The target is a putative transcriptional regulator from Nocardia, or possibly one domain of it.

Target sequence: MDFVNQRVSENAATPFTTVMARVAAAEMAVLDLLARVPWLTVTQLAAEIELDQWVVRWAVIRLGTQRLIERRGGPDTDAWRITWRGKAFLKQIARDLEPRGRT

The binding site is mostly helical. One stretch contributes Pro15, Phe16, Thr17, Val19, Met20, Arg22 and Val23, preceded by Thr14 in a loop. Another contributes Trp54, Val55, Trp58, Ile61 and Arg62. The binder is a 74-residue helical miniprotein that meets this site mainly through its first two helices.

Starting binder: SRKEFVKETINAFLQLKTATYEQKEDIVGVVRNFLGGEAKFQEIVRRLEEILAEPDPDLEAMKALLREALALLN

This is the structural model for those sequences.
Amino acid sequence: MDFVNQRVSENAATPFTTVMARVAAAEMAVLDLLARVPWLTVTQLAAEIELDQWVVRWAVIRLGTQRLIERRGGPDTDAWRITWRGKAFLKQIARDLEPRGRT
Amino acid sequence: SRKEFVKETINAFLQLKTATYEQKEDIVGVVRNFLGGEAKFQEIVRRLEEILAEPDPDLEAMKALLREALALLN
Repeated sequence: MDFVNQRVSENAATPFTTVMARVAAAEMAVLDLLARVPWLTVTQLAAEIELDQWVVRWAVIRLGTQRLIERRGGPDTDAWRITWRGKAFLKQIARDLEPRGRT
Repeated sequence: SRKEFVKETINAFLQLKTATYEQKEDIVGVVRNFLGGEAKFQEIVRRLEEILAEPDPDLEAMKALLREALALLN
């Protein structure tokens, strides 16, 4: 049992929160990867991240809805890149995770 | 597979006794994006979108529609 997820266990250990946690983890992995390599397809992202394609596809859709990543050209293209908003979001998360001290 | 991910996610949602607005948005998003291109699901998607547009989306009404979607997936 994972001590980090004790709240999940108490919240009825619901399968829905487990599914959404997998999606959230995929979102971060996708952003990190696209910050380094532009124009990857969902298939390429899923292969590199080593997660189920459909979890990654939903993560990509959620990121796109938030405009953190964008699709090439139109809705029928399958290649994605990170936006300036996505890069800014990653910088903000990096700041929030590192001790900054109040000096 | 697509069908398996959607079925897992719907079944997981059906076990919730309460749901936040974000959780309701999430399940509708999954159904819309992964099933909404198929004609047999389009009315279910439309009804779910109508419920989601309400100030306090009716969880039991959503679950009923999601059970219909599950039946069509099986």

All structures and changes in binding described here come from computer prediction, with none measured experimentally. Each round makes substitutions in the reference, the best binder so far, and is compared with it.

## Round 1

What does I27H/F34V, in the binder's second helix, do?

Result: It is predicted to weaken binding greatly. Originally, Ile27 grazes the target's Phe16, while Phe34 rests against its Trp54, Arg57, Trp58 and Ile61. The variant cannot be placed reliably, and neither substitution can be blamed alone.

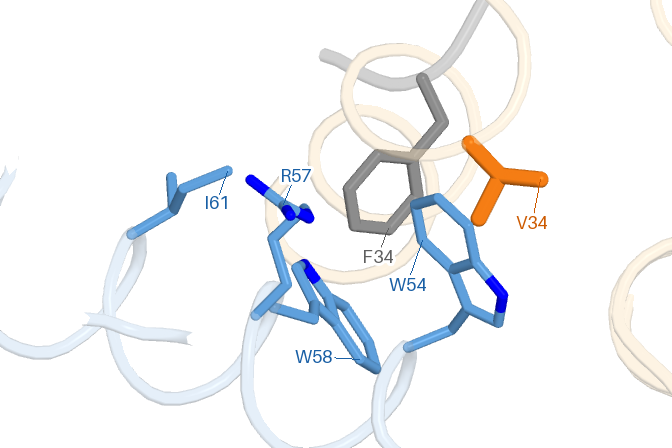
F34V near the target's Trp54, Arg57, Trp58 and Ile61, with the old side chain gray, the new orange and target residues blue. Dashes in these pictures mark polar contacts in a single prediction; a bond that most other predictions lack is treated as absent in the text.

## Round 2

How does F34T/E43K fare?

Result: The pair is expected to hurt badly. Small, polar Thr34 only brushes the target's Trp54, and the binder's Phe5 loses the target's Trp58. Position 43, in the third helix, makes no lasting contact before or after.

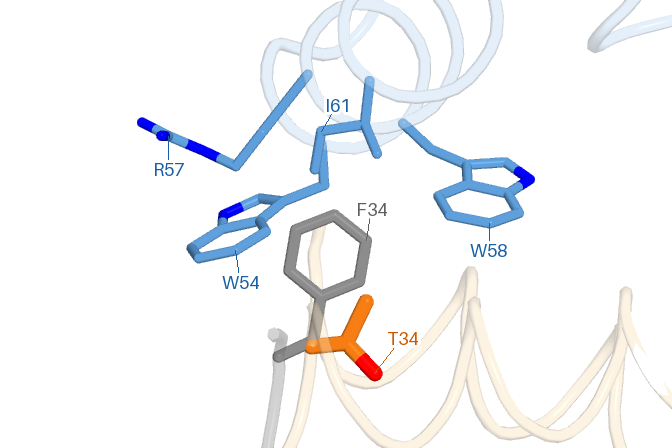
F34T beside the target's Trp54, Arg57, Trp58 and Ile61.

## Round 3

What about E8A/F34Y?

Result: Binding is predicted to weaken. Tyr34 hydrogen-bonds to the backbone of the target's Trp54 and Trp58 but loses Ile61. In the first helix, Ala8 gives up glutamate's contact with the target's Val19 and its salt bridge to Arg22. Either substitution could be responsible.

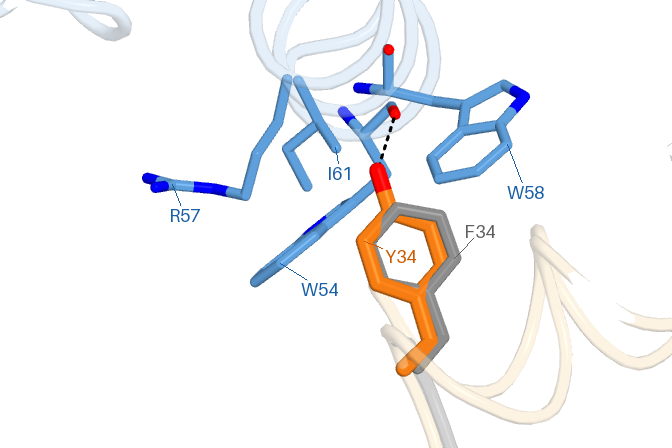
F34Y with the target's Trp54, Arg57, Trp58 and Ile61.

## Round 4

And F34M/E43K?

Result: This is expected to hurt. Met34 keeps the target's Trp54 and Trp58 but loses Arg57 and Ile61. With Lys43 common to both, it does better than round 2's threonine, suggesting that hydrophobic bulk suits this spot.

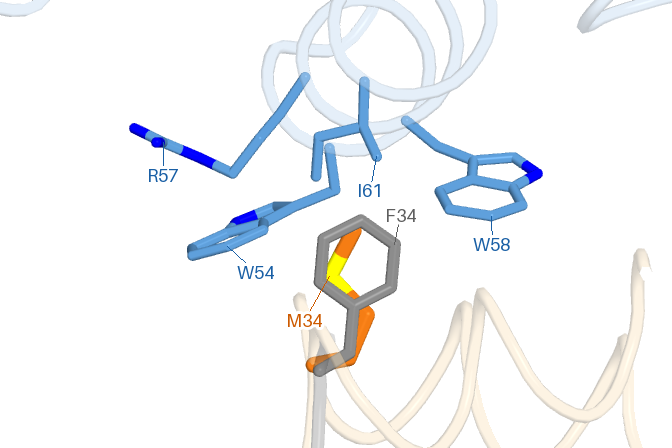
F34M among the target's Trp54, Arg57, Trp58 and Ile61.

## Round 5

What follows from Q23L, in the second helix?

Result: Weaker binding is predicted. Glutamine and leucine both lie against the target's Phe16, so the contacts leave the loss unexplained.

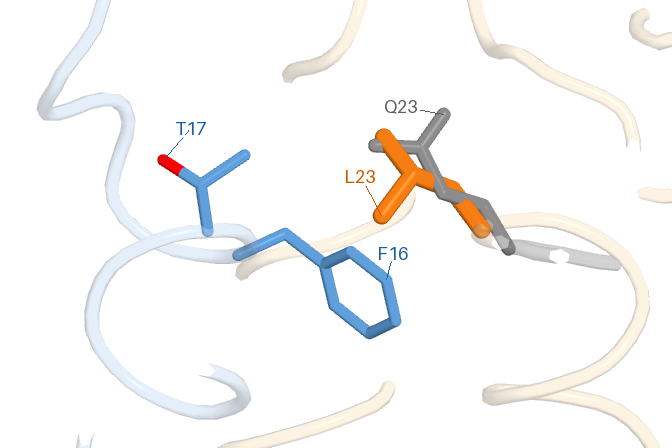
Q23L near the target's Phe16 and Thr17.

## Round 6

What does A12D do in the first helix?

Result: It is expected to hurt severely. Ala12 nestles against the target's Pro15 and Phe16, whereas the variant has no dependable modelled position. A larger, charged group probably fits this nonpolar spot poorly.

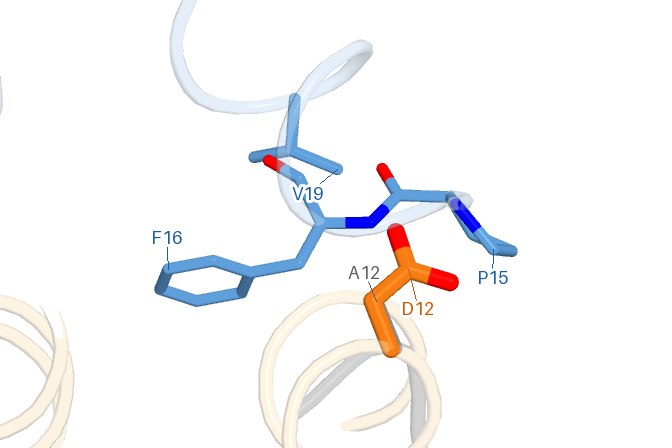
A12D laid onto the earlier design's pose, by the target's Pro15, Phe16 and Val19.

## Round 7

How about L16W, in the loop after that helix?

Result: The prediction is much weaker binding. The binder's Leu16 touches the target's Thr14 and Phe16. With tryptophan, no reliable arrangement emerges, perhaps because the rings need too much room.

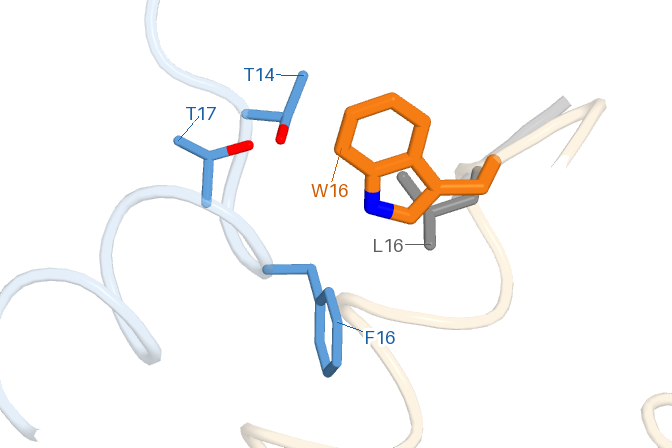
L16W beside the target's Thr14, Phe16 and Thr17.

## Round 8

What is the effect of G29S, in the second helix?

Result: It is predicted to strengthen binding, and becomes the reference. Both residues only skim the target's Trp58, though the binder's Asp26 now reaches that ring. Replacing flexible glycine may steady the helix.

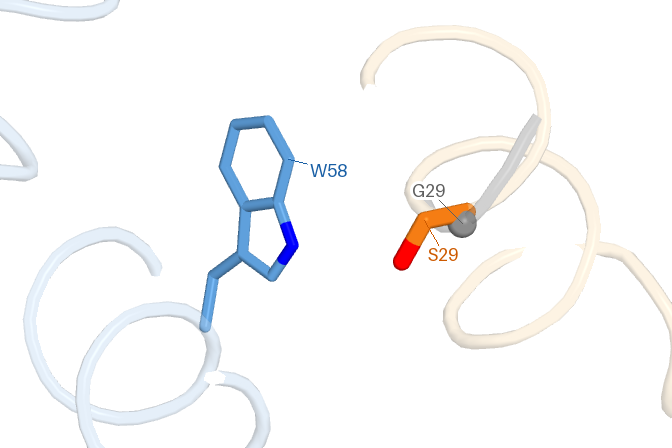
G29S next to the target's Trp58.

## Round 9

What happens with S1M, at the binder's tip?

Result: It is expected to hurt. Serine and methionine each just graze the target's Trp54, leaving no clear structural cause.

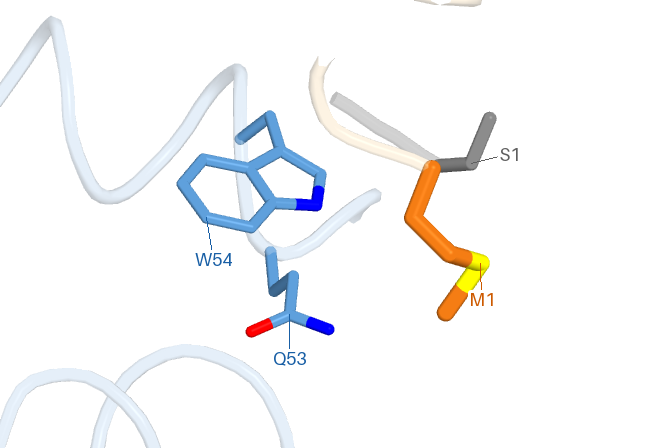
S1M near the target's Gln53 and Trp54.

## Round 10

How does F13Q, in the first helix, perform?

Result: Binding is predicted to weaken sharply. Gln13 still meets the target's Phe16, and the binder's Thr9 gains the target's Trp58. A polar amide is probably a poor replacement for ring-against-ring packing.

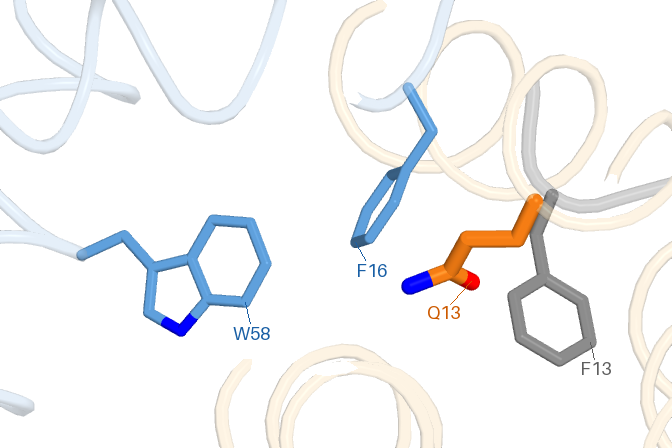
F13Q with the target's Phe16 and Trp58.

## Round 11

What does Q23I bring?

Result: It is expected to hurt greatly, although contact with the target's Phe16 persists. Since leucine also falls short, glutamine's polar tip or unbranched stem may matter.

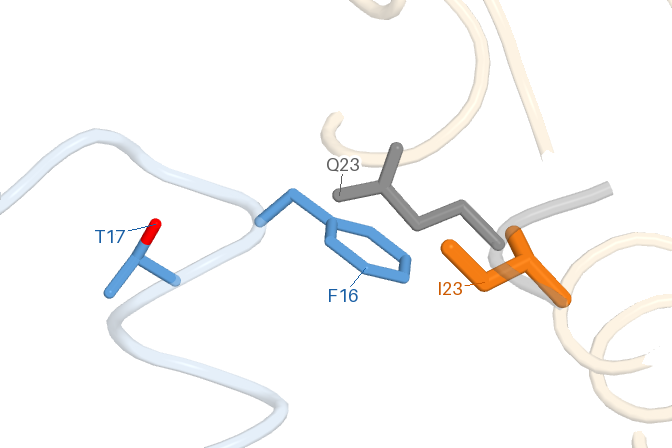
Q23I beside the target's Phe16 and Thr17.

## Round 12

And F13E?

Result: Much weaker binding is predicted. Glu13 stays against the target's Phe16, while the binder's Phe34 loses the target's Ile61. Together with round 10, this suggests that position 13 needs a nonpolar surface.

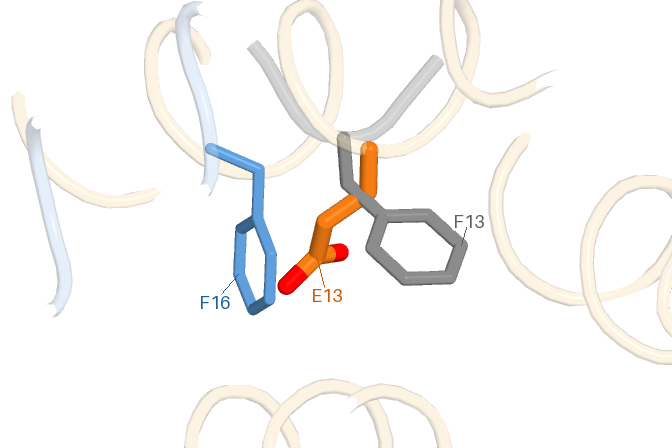
F13E against the target's Phe16.

## Round 13

What comes of S1T?

Result: It is predicted to weaken binding. Threonine, like serine, hardly reaches the target's Trp54, and the contacts offer no explanation.

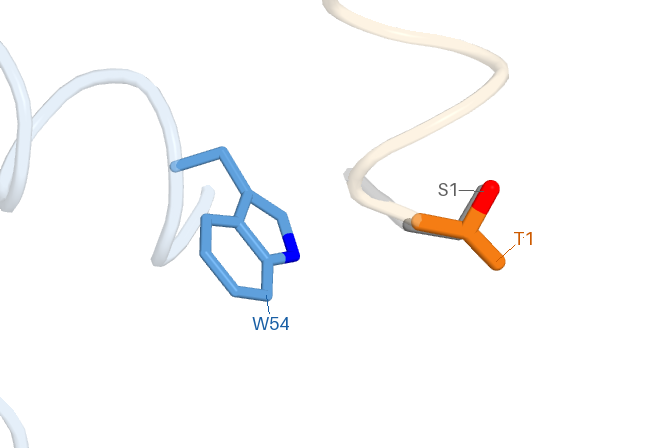
S1T near the target's Trp54.

## Round 14

What does V30F do in the second helix?

Result: It is expected to help, and joins G29S in the reference. Like valine, Phe30 lies against the target's Trp58, but its ring probably covers the tryptophan better. Nearby contacts shift: the binder's Thr9 gains Trp58, its Asp26 loses that ring, and its Phe34 loses the target's Ile61.

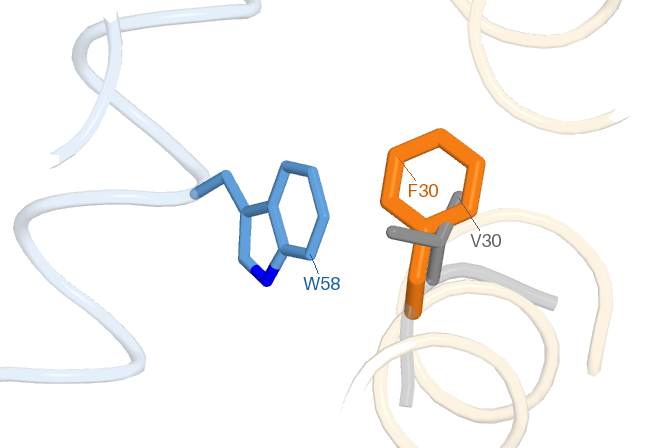
V30F against the target's Trp58.

## Round 15

How does D26Y/E60A fare?

Result: Stronger binding is predicted, and both substitutions enter the reference. In the second helix, Asp26 forms a salt bridge with the target's Arg62. Tyr26 trades this for packing against Phe16, Met20, Trp58 and Arg62, plus a hydrogen bond to Trp58, linking both stretches of the site. The binder's Thr9 also moves from the target's Trp58 to Val19.

Position 60, in the fourth helix, has no lasting target contact either way. Tyrosine is therefore the likelier contributor, but it is not tested alone.

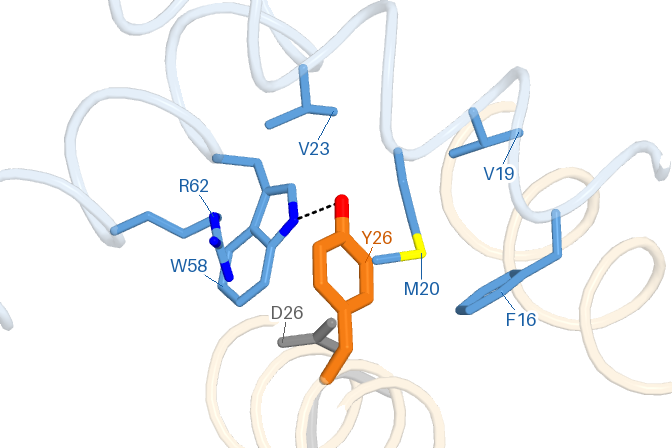
D26Y amid the target's Phe16, Val19, Met20, Val23, Trp58 and Arg62.

## Round 16

What about R2S, in the first helix?

Result: Predicted binding is about the same, so the reference keeps Arg2. Both residues touch the target's Trp54, suggesting that arginine's length and charge are dispensable here.

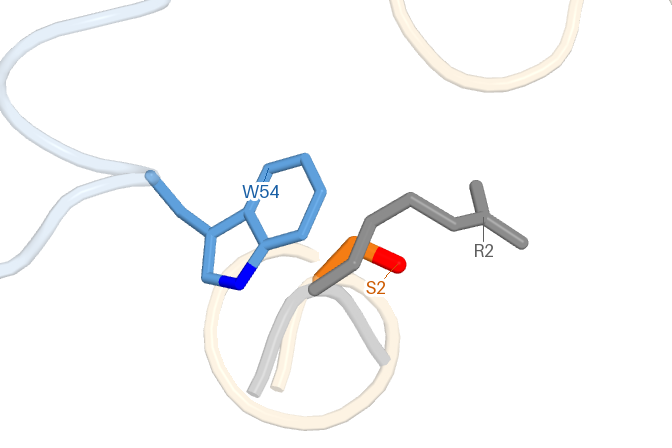
R2S beside the target's Trp54.

## Round 17

What does Q23L do in the current reference?

Result: It is expected to hurt badly. Gln23 now touches the target's Phe16 and Met20, while leucine keeps only Phe16. The binder's Thr9, Leu16 and Tyr26 also lose the target's Val19, Thr14 and Phe16, respectively. Glutamine may help seat the surrounding interface.

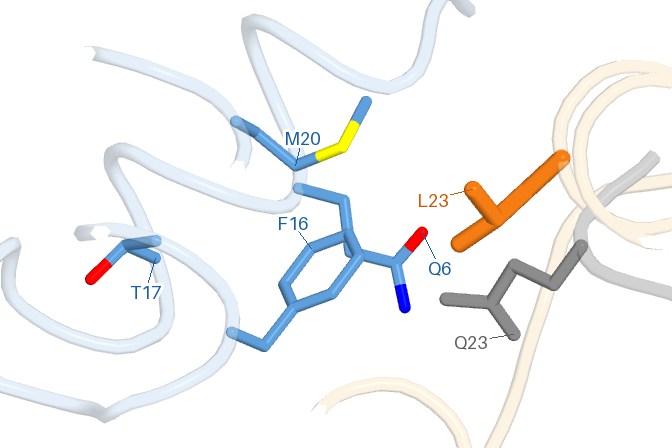
Q23L near the target's Gln6, Phe16, Thr17 and Met20.

## Round 18

How does A12F turn out?

Result: It is predicted to weaken binding greatly. Phe12 keeps the target's Pro15 but exchanges Phe16 for Val19, and the binder's Phe5, Thr9 and Leu16 all lose contacts. As aspartate also does poorly, this position seems to have little room beyond alanine.

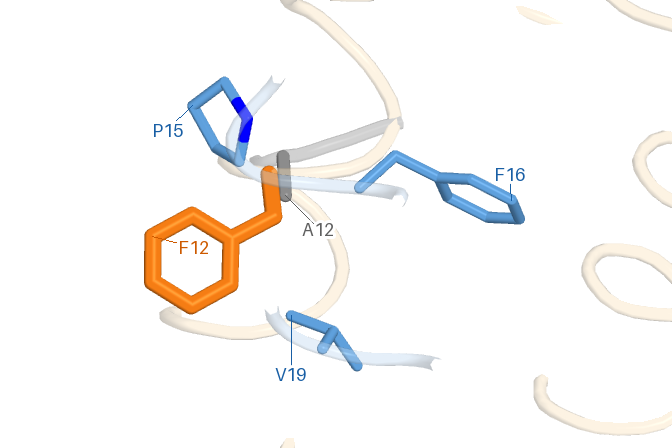
A12F with the target's Pro15, Phe16 and Val19.

## Round 19

What is the effect of S29R?

Result: Little change in binding is expected, and Ser29 stays. Arginine, like serine, only skims the target's Trp58. This fits the idea that round 8's gain comes from removing glycine.

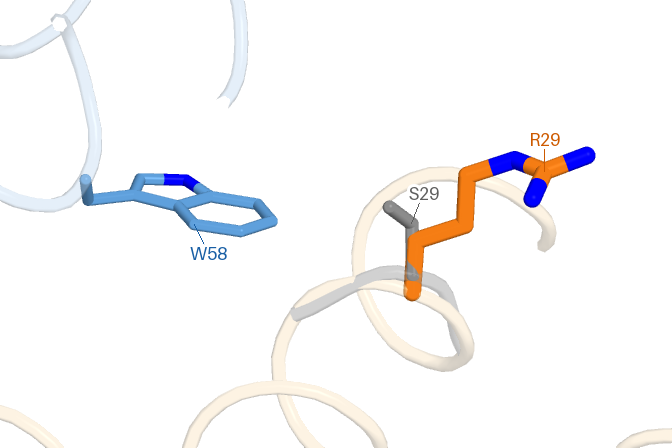
S29R next to the target's Trp58.

## The best design

The best binder overall comes from round 15 and carries D26Y/G29S/V30F/E60A. It is predicted to bind far more strongly than the starting design, and its interface is modelled with confidence.

Final binder: SRKEFVKETINAFLQLKTATYEQKEYIVSFVRNFLGGEAKFQEIVRRLEEILAEPDPDLAAMKALLREALALLN

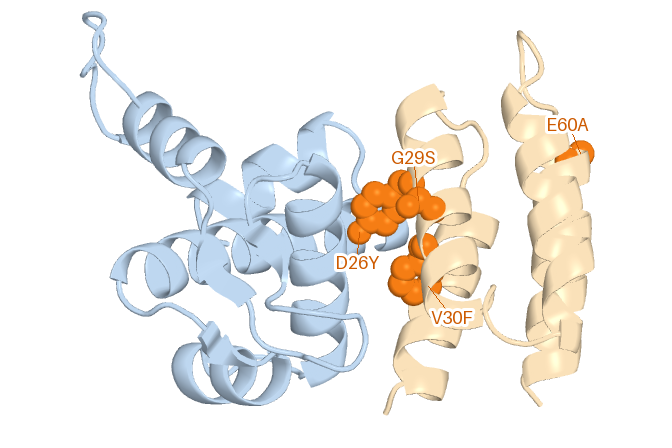
The final complex, with the target pale blue, the binder pale orange and side chains that differ from the start as orange spheres.

## What this target wants

The predictions favor aromatic coverage of the target's Trp58 and Phe16. The binder's Phe5, Phe30 and Phe34 gather around Trp58, Phe13 meets Phe16, and Tyr26 spans both with a hydrogen bond to Trp58. Phe34 outperforms every variant that replaces it, though each of those carries a second substitution.

Around the target's Phe16, fit appears to matter as much as hydrophobicity. The predictions favor a small alanine at binder position 12, leucine at 16 and polar glutamine at 23. Elsewhere they favor serine at 1 and serine or arginine over glycine at 29, while position 2 accepts arginine or serine. Glu8 retains its salt bridge to the target's Arg22, whose value is never isolated.

The predictions argue against bulk or charge at binder position 12, polar groups at 13, tryptophan at 16, branched hydrophobic residues at 23 and, less certainly, small side chains at 34.